# Side-chain replacements in a minibinder for a Mucilaginibacter protein

The target was a DNA-binding protein from Mucilaginibacter, or possibly one domain of it, and the binder was a 94-residue minibinder.

Target sequence: MTPALKAYIDSWLNEAGQDLLSAQRLREIEPMILDNACFHCQQAIEKYLKAFPIYHGLDIERTHNIIFLLSECANFDPVFATIDPLNINAYAVQGCYPDSNLLPEVEEAKAYYQLALQVRFLVTERVVFA

Starting binder: NDDDDDDDENNVELLQLMQAQKPRMQTILENLEDSEEASEEAVEAFIEGFKEEVEELQEERRKKGEKKISQKLIEAAAKLLRIQLQLLIERKNQ

Computed backbone of the complex, before any changes:
């Protein structure tokens, strides 16, 4: 792997890690900011799932659709087909529209955070730099 | 800039339809004969059934004036469901 490709993959992983840290902080702050925490979970998941195909030599996917990204990752490891994406994209959309009546509950935000941790673990365990 | 990359409708109805397939997978596993041939036939029949349900969803969406779910995304969903069922069958046969 070239140093430039490694740096590019690292930039995606670092950006995803920053989103996950933001989600963690937003769940720990008083009062909690759960809609933004869920948005950052979705962003982290998207970025991790983009980094994995790039690591395997594919061009970056333009899509933000989690079904599509999971399908691409599953080509290289079928474990990605077992990930339940919940309804994470609905929270990202709902957070962007001010007339949304849906606010995530504490347990929902926790579930999306755990999903993001699962995706981080699966991707970072498989992306190995020599 | 590609029609296949329009994701708006895919976040809700397609995800719900995919999740509704889990009871069907369990029923298949409970009734599945222990042979590679039976497993392949069960997987193909399952995917065909899922695609038929997607076509029904597409027709309902068309009647409401909603945008068609891209074929590319449908194939991605079908691939994920295929792998899910194949992994469950593999685990059952251990």
């Amino acid at each position: 792997m070239t140093p430039a490709l490694k740096a590019y993959i690292d930039s995606w992983l670092n950006e995803a890690g920053q989103d996950l840290l933001s989600a963690q902080r937003l769940r720990e702050i008083e009062p909690m900011i759960l809609d933004n925490a869920c948005f950052h979970c979705q962003q982290a998941i998207e970025k991790y799932l983009k980094a994995f195909p790039i690591y395997h030599g594919l061009d970056i996917e333009r899509t933000h659709n989690i079904i599509f990204l999971l399908s691409e990752c599953a080509n290289f490891d079928p474990v990605f087909a077992t990930i339940d994406p919940l309804n994470i994209n609905a929270y990202a959309v709902q957070g962007c529209y001010p007339d949304s009546n849906l606010l995530p509950e504490v347990e929902e935000a926790k579930a999306y955070y755990q999903l993001a941790l699962q995706v981080r673990f699966l991707v970072t365990e498989r992306v190995v730099f020599a | 800039n590609d029609d296949d990359d329009d994701d708006d409708e895919n976040n809700v109805e397609l995800l719900q339809l995919m999740q509704a397939q889990k009871p069907r997978m369990q029923t298949i596993l409970e009734n599945l004969e222990d042979s590679e041939e039976a497993s392949e036939e069960a997987v193909e029949a399952f995917i065909e059934g899922f695609k038929e349900e997607v076509e029904e969803l597409q027709e309902e969406r068309r009647k409401k004036g909603e945008k068609k779910i891209s074929q590319k995304l449908i194939e991605a969903a079908a691939k994920l469901l295929r792998i899910q069922l194949q992994l469950l069958i593999e685990r059952k046969n251990q």

The site ran along a helical stretch of the target, from I67 and F68 past S71 and N75 to P78 and A81, flanked by loops carrying N65, P85 and N87. The starting binder laid its fourth helix across this surface, with further contacts from its second helix and an N-terminal loop.

All structures and outcomes here were computed rather than measured, with each effect judged by comparing predicted interfaces. Each mutant was built on the best design so far, and its replacements were kept only if it improved on that design.

## M18→V + A77→W

Carrying M18→V + A77→W, the binder was predicted to interact with the target more strongly than the starting design did. Binder A77 had only grazed target I67, whereas tryptophan lay against both I67 and P85. Meanwhile V18 gave up methionine's contact with target I67, as did binder L15 and L80, and L15 shifted to target N87.

The broad indole ring plausibly covered this nonpolar patch better, though neither replacement was tested alone. Both were carried forward.

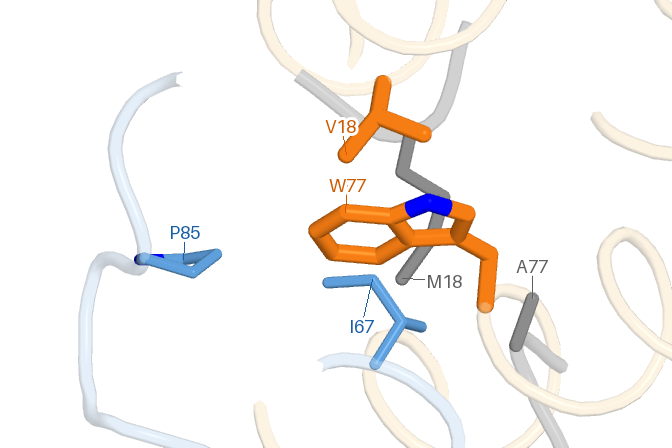
A77→W and M18→V near target I67 and P85, with old side chains gray, new ones orange and target residues blue. Each close-up shows one of several predicted models, with close polar atoms joined by dashes; the text goes by what most predictions agree on, which may be fewer bonds.

## L80→I

With L80→I, the binder likely ranked far below the best design so far. Binder L80 had rested against target L70, S71 and A81, and isoleucine kept only the latter two. Binder K79 gained a salt bridge to target E72 but lost its hydrogen bond to the S71 backbone. Isoleucine branches closer to the main chain than leucine, so shape may have mattered here as much as hydrophobicity.

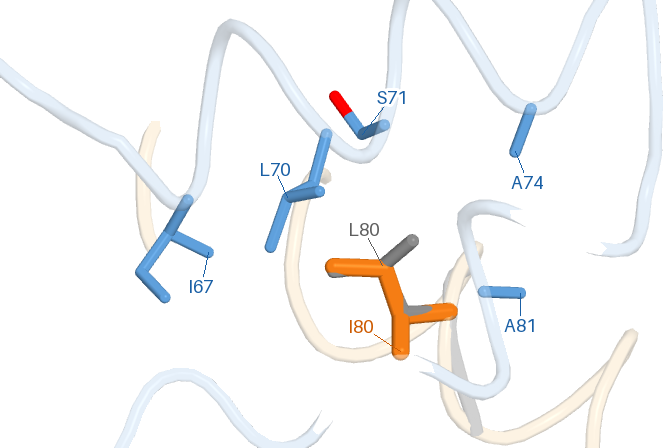
L80→I beside target L70, S71 and A81.

## Q84→K

In the computational screen, Q84→K was predicted to strengthen binding. Binder Q84 had hydrogen-bonded to the backbone of target A81, while lysine rested against that residue instead. Elsewhere, binder D7 gained a backbone-to-backbone hydrogen bond with target N65, binder N10 bonded to target N87, and binder I83 reached target A74.

With no salt bridge appearing, the benefit may have come from lysine's hydrocarbon stem and a better seating of the whole binder. K84 joined V18 and W77 in the best design so far.

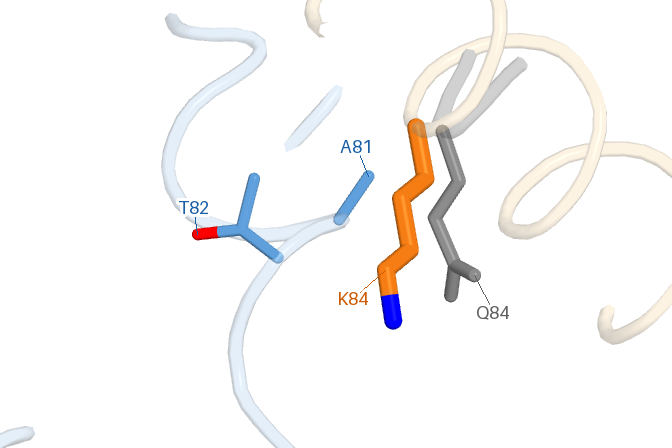
Q84→K beside target A81 and T82.

## L15→T + L80→I

L15→T + L80→I gave a worse predicted binder. Binder L15 had leaned on target N87, but the shorter threonine only brushed L86. Binder D7 and E9 lost their backbone hydrogen bonds to target N65, and binder K79 lost one to target S71. This time I80 kept all of leucine's partners, so losing target L70 could not be a general explanation for isoleucine's showing.

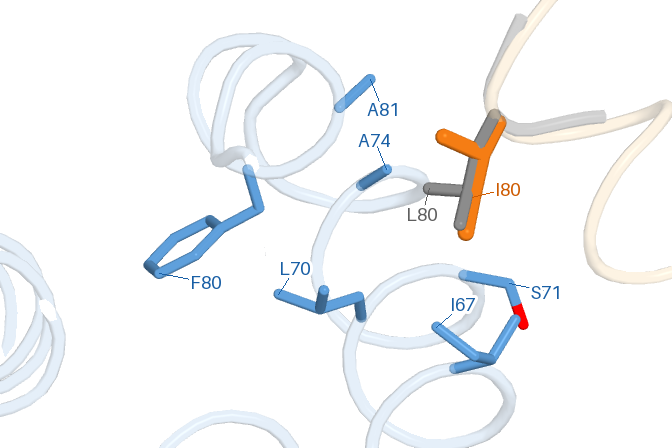
L80→I among target L70, S71 and A81.

## L80→N

Carrying L80→N, the binder was predicted to interact far more weakly than the best design so far. It could not be placed reliably on the target, leaving the new contacts unknown. Asparagine is close to leucine in size, but its amide needs hydrogen-bond partners and was probably ill suited to the nonpolar side chains of target L70 and A81.

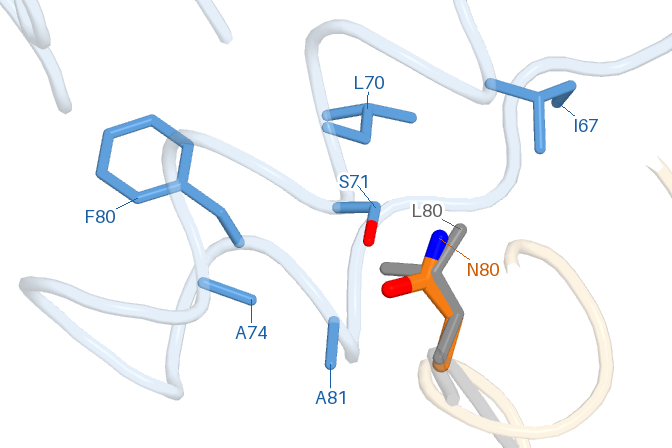
L80→N with target L70, S71 and A81.

## L15→G + K72→P

With L15→G + K72→P, the binder likely ranked below the best design so far. Glycine gave up binder L15's contact with target N87, while proline still met target F68, as lysine had. The backbone bonds from binder D7 and E9 to target N65 disappeared. Both new residues tend to destabilize helices, so either could have unsettled the binder.

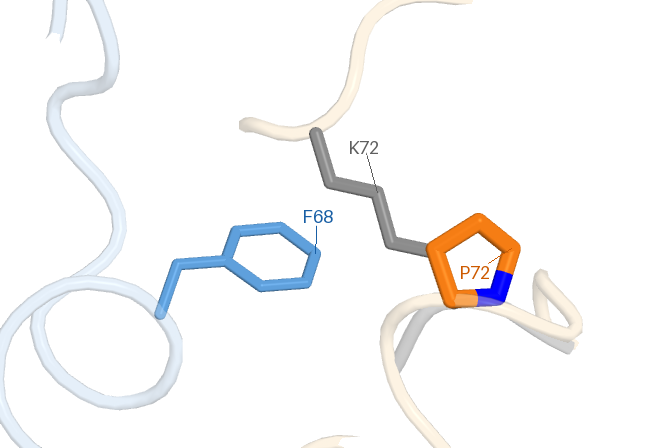
K72→P next to target F68.

## D8→L + A76→Q

D8→L + A76→Q was predicted to weaken binding sharply, despite adding contacts. Leucine settled against target H64 and V93, which binder D8 had only skimmed. Glutamine kept binder A76's contact with target F68 and added a hydrogen bond to N65.

However, binder D7 and E9 lost their backbone bonds to target N65, and binder N10 moved from target N89 to A90. Either larger side chain may have displaced the loop.

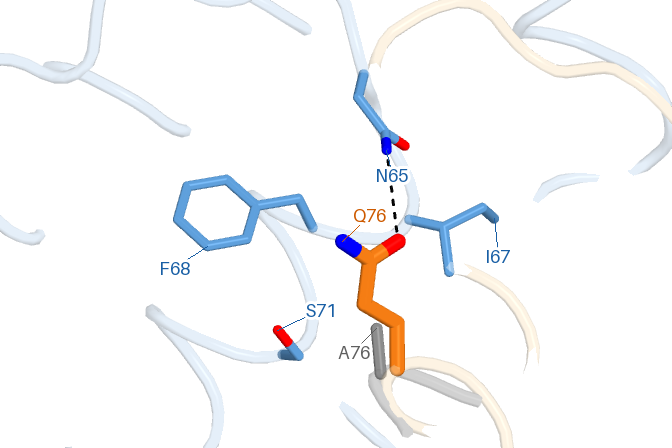
A76→Q near target N65 and F68.

## K72→V + A76→T

K72→V + A76→T made for a worse binder in the prediction. Both positions stayed against target F68, and threonine also reached I67. Farther along the helix, binder K79 no longer lay against target S71 and binder I83 left target A74, while the loop lost D7's backbone bond to target N65. Valine and threonine both branch near the backbone, which may have changed how the helix sat.

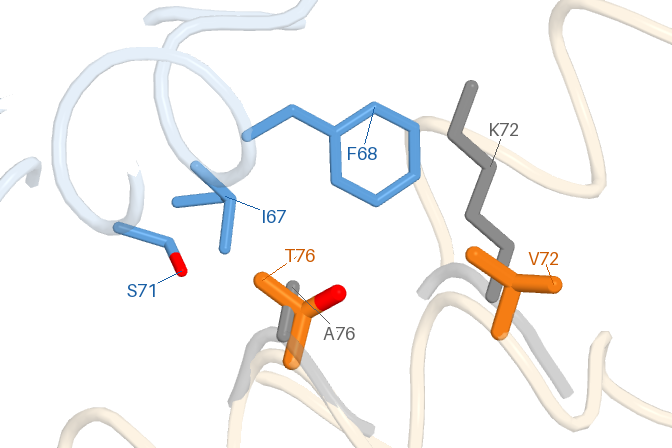
A76→T and K72→V near target I67 and F68.

## E9→A + L80→F

Carrying E9→A + L80→F, the binder formed a much weaker modelled interaction than the best design so far. Phenylalanine kept leucine's partners and extended to target I67 and P85. Alanine lost binder E9's backbone bond to target N65, and binder D7 and N10 lost bonds to target N65 and N87, respectively. The ring may have been too bulky for its spot, but its effect could not be separated from the loop change.

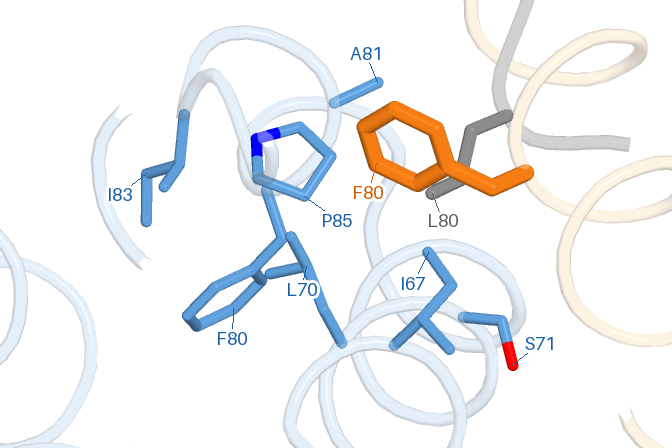
L80→F among target I67, L70, S71, A81 and P85.

## N10→D + L80→M

With N10→D + L80→M, the binder likely fell below the best design so far. Binder N10 had bonded to target N87 and touched N89, but aspartate held no lasting contact, perhaps because its side chain cannot donate a hydrogen bond. Binder D7 also lost its bond to target N65. Methionine kept leucine's partners, so the visible damage was in the loop, though a poorer fit at position 80 remained possible.

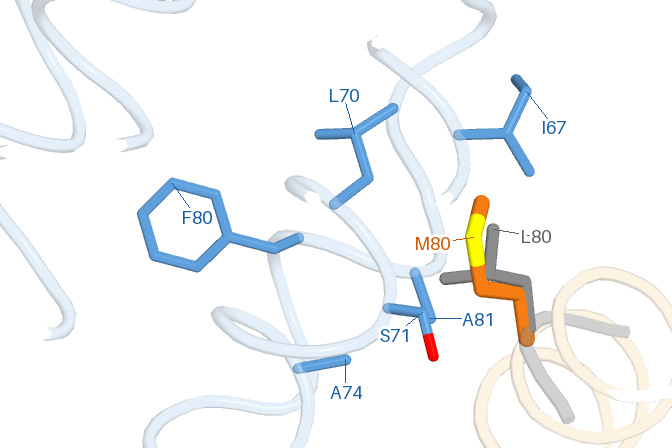
L80→M beside target L70, S71 and A81.

## K72→F

The screen predicted that K72→F would weaken binding. Phenylalanine lay against target F68, as lysine had, but the aromatic pairing brought no net benefit. Binder D7, E9 and N10 lost hydrogen bonds to target N65 and N87, although binder K79 gained a salt bridge to target E72. Flexible lysine may have covered F68 with less disturbance to the loop.

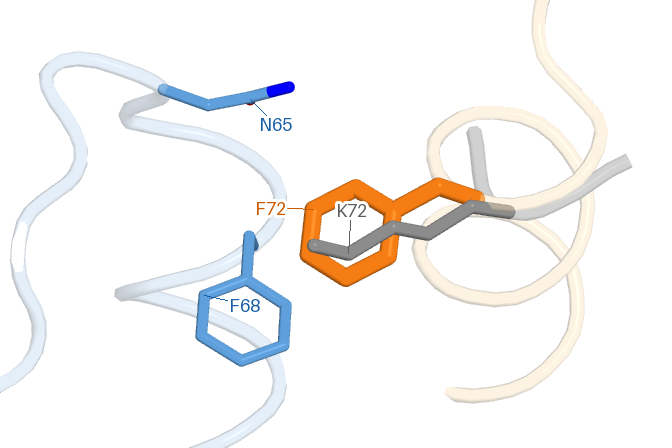
K72→F near target N65 and F68.

## L15→W + L80→V

L15→W + L80→V produced a far worse predicted binder. Tryptophan kept binder L15's contact with target N87, and both touched L86 and bonded to its backbone. The shorter valine, however, no longer reached target L70. Binder L73 also left target I67, and the loop lost bonds to target N65 and N87. An underfilled position 80 would fit this result, although tryptophan's bulk may have contributed.

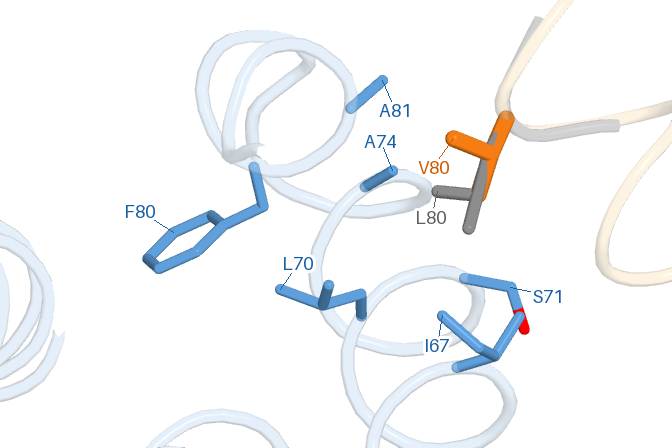
L80→V with target L70, S71 and A81.

## A76→F

Carrying A76→F, the binder was expected to interact far more weakly than the best design so far, and no dependable arrangement of the complex emerged. Binder A76 had sat against target F68 with just a methyl group. Together with the glutamine and threonine mutants, this suggested that there was little room for anything larger.

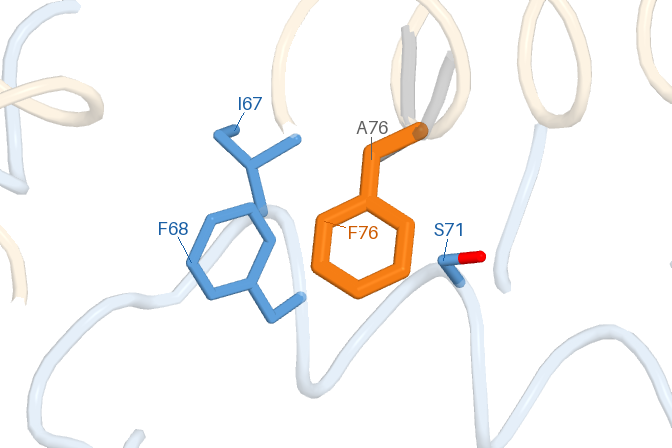
A76→F laid onto the earlier design's pose, near target I67, F68 and S71.

## D8→Q

With D8→Q, the binder likely ranked alongside the best design so far. Glutamine made fuller contact with target V93 than aspartate had, and binder D7 gained hydrogen bonds to target T63 and the H64 backbone. Such bonds may add little where water competes for the same groups. D8 was retained.

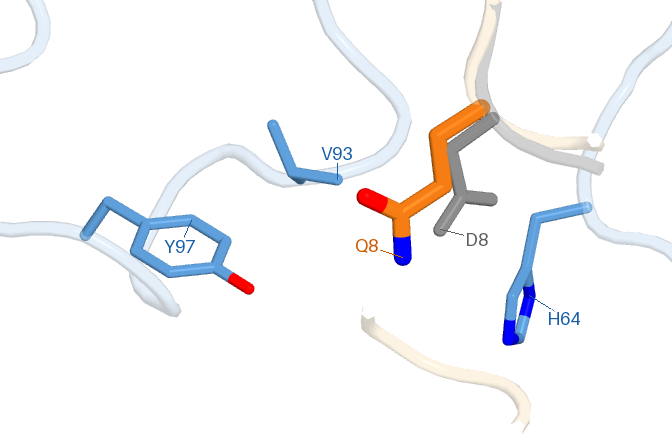
D8→Q near target H64, V93 and Y97.

## D6→A + N10→P

In the screen, D6→A + N10→P was predicted to weaken binding. Alanine lost binder D6's faint contacts with target N65 and F68. Proline still touched target N89 but lacked the amide to replace asparagine's bond to N87. Binder D7 and E9 also lost their backbone bonds to target N65, possibly because proline constrained the loop.

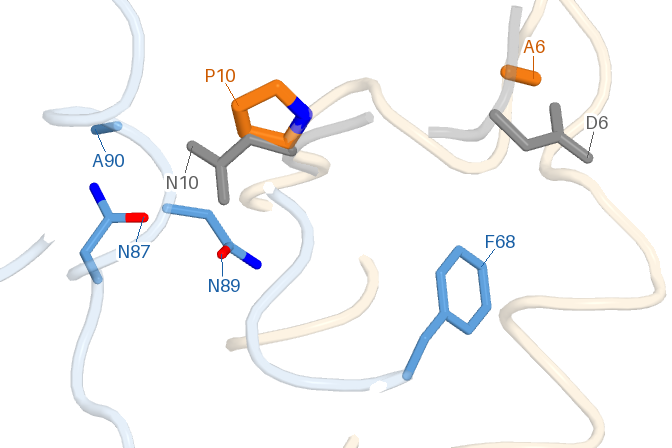
N10→P and D6→A with target F68, N87 and N89.

## L87→F

L87→F brought essentially no change in predicted binding. Phenylalanine kept binder L87's contact with target P78 and added T82, suggesting spare room at this end of the helix. Binder D7 lost its backbone bond to target N65 here too, so that loss did not always signal a poorer design. L87 was retained.

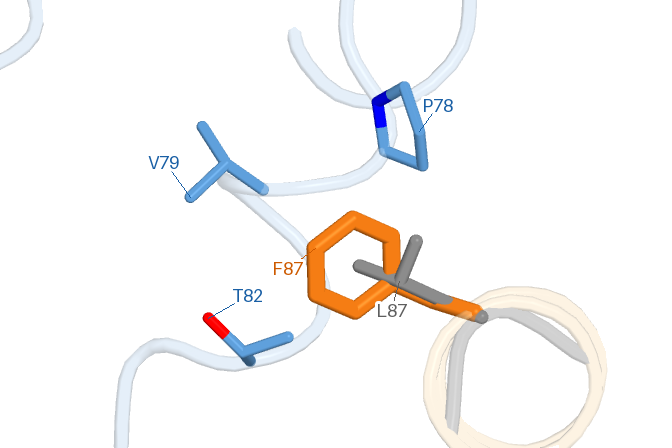
L87→F beside target P78 and T82.

## D7→Y + L80→I

Carrying D7→Y + L80→I, the binder had a weaker predicted interaction than the best design so far. Binder D7 had made backbone hydrogen bonds to target T63 and N65, whereas tyrosine found no stable partner. Isoleucine kept leucine's contacts, but binder N10 and K79 lost bonds to target N87 and S71, respectively. Every I80 mutant had cost K79 a bond to target S71, hinting that isoleucine subtly shifted its neighbor.

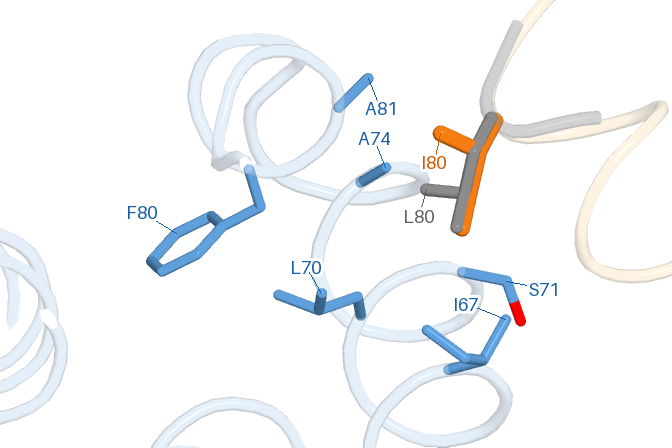
L80→I near target L70, S71 and A81.

## L15→N + K79→L

With L15→N + K79→L, the binder likely ranked below the best design so far. Binder K79 had hydrogen-bonded to target S71 and N75. Leucine still touched S71 but, lacking an amino group, could not replace those bonds. Binder N15 gained a hydrogen bond to target N87, while binder N10 lost its own and the loop's backbone bonds to target N65 vanished. Either set of polar losses could have contributed.

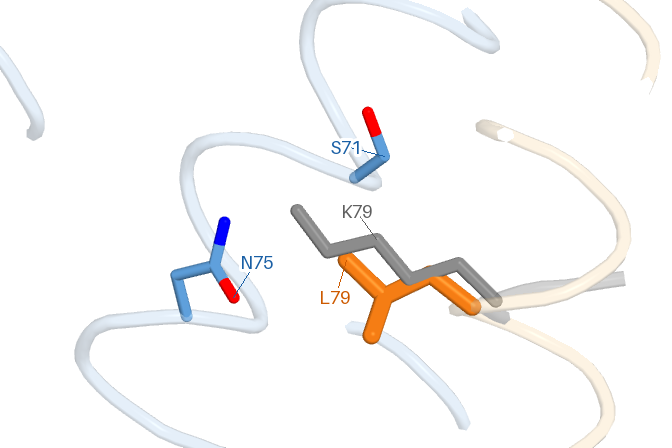
K79→L beside target S71 and N75.

## K72→E + A76→K

K72→E + A76→K was predicted to weaken binding severely, and the complex was too uncertain to read contacts from. Both original residues had rested against target F68. Lysine may have crowded position 76, as other larger residues seemed to, while the charge reversal at position 72 could have added to the harm.

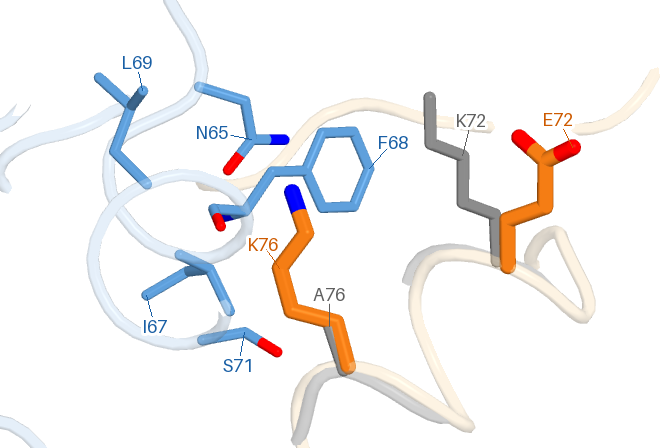
A76→K and K72→E laid onto the earlier design's pose, near target N65, I67 and F68.

## What the predictions favor

The best design overall carried M18→V + A77→W + Q84→K. It was predicted to bind better than the starting design, with a confidently modelled interface.

Final binder: NDDDDDDDENNVELLQLVQAQKPRMQTILENLEDSEEASEEAVEAFIEGFKEEVEELQEERRKKGEKKISQKLIEAWAKLLRIKLQLLIERKNQ

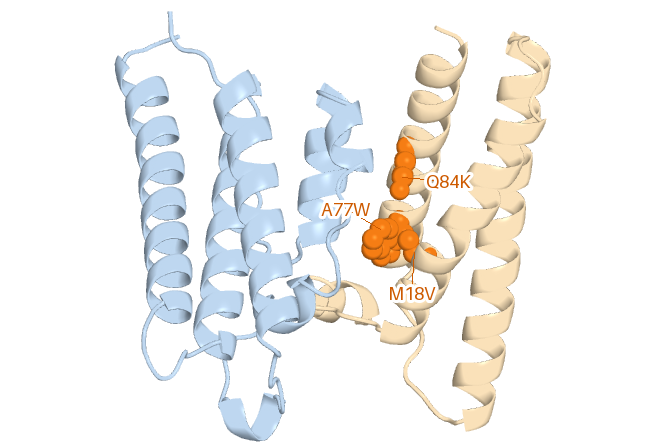
The whole final complex, with the target pale blue, the binder pale orange and side chains that differ from the start as orange spheres.

The predictions favor a closely fitted fourth helix. At binder position 80, they favor leucine against target L70, S71 and A81, since every mutant that replaced it fared worse. Position 76 appears to need a small residue beside target F68, with lysine preferred at 72. Tryptophan at 77, introduced together with V18, covers target I67 and P85, while binder L73, I83 and L87 extend the nonpolar face. Position 87 also tolerates phenylalanine.

Around that face, the predictions favor lysine at binder position 84, against target A81. They also support keeping K79 for its bonds to target S71 and N75, N10 for its bond to target N87, and L15 beside it, although those positions were changed only in pairs.

The changes to avoid are bulk at 76, polar or differently shaped residues at 80, and probably those that pull the binder's loop broadly away from target N65 and N87. In these predictions, extra contacts alone were a poor guide to a better design.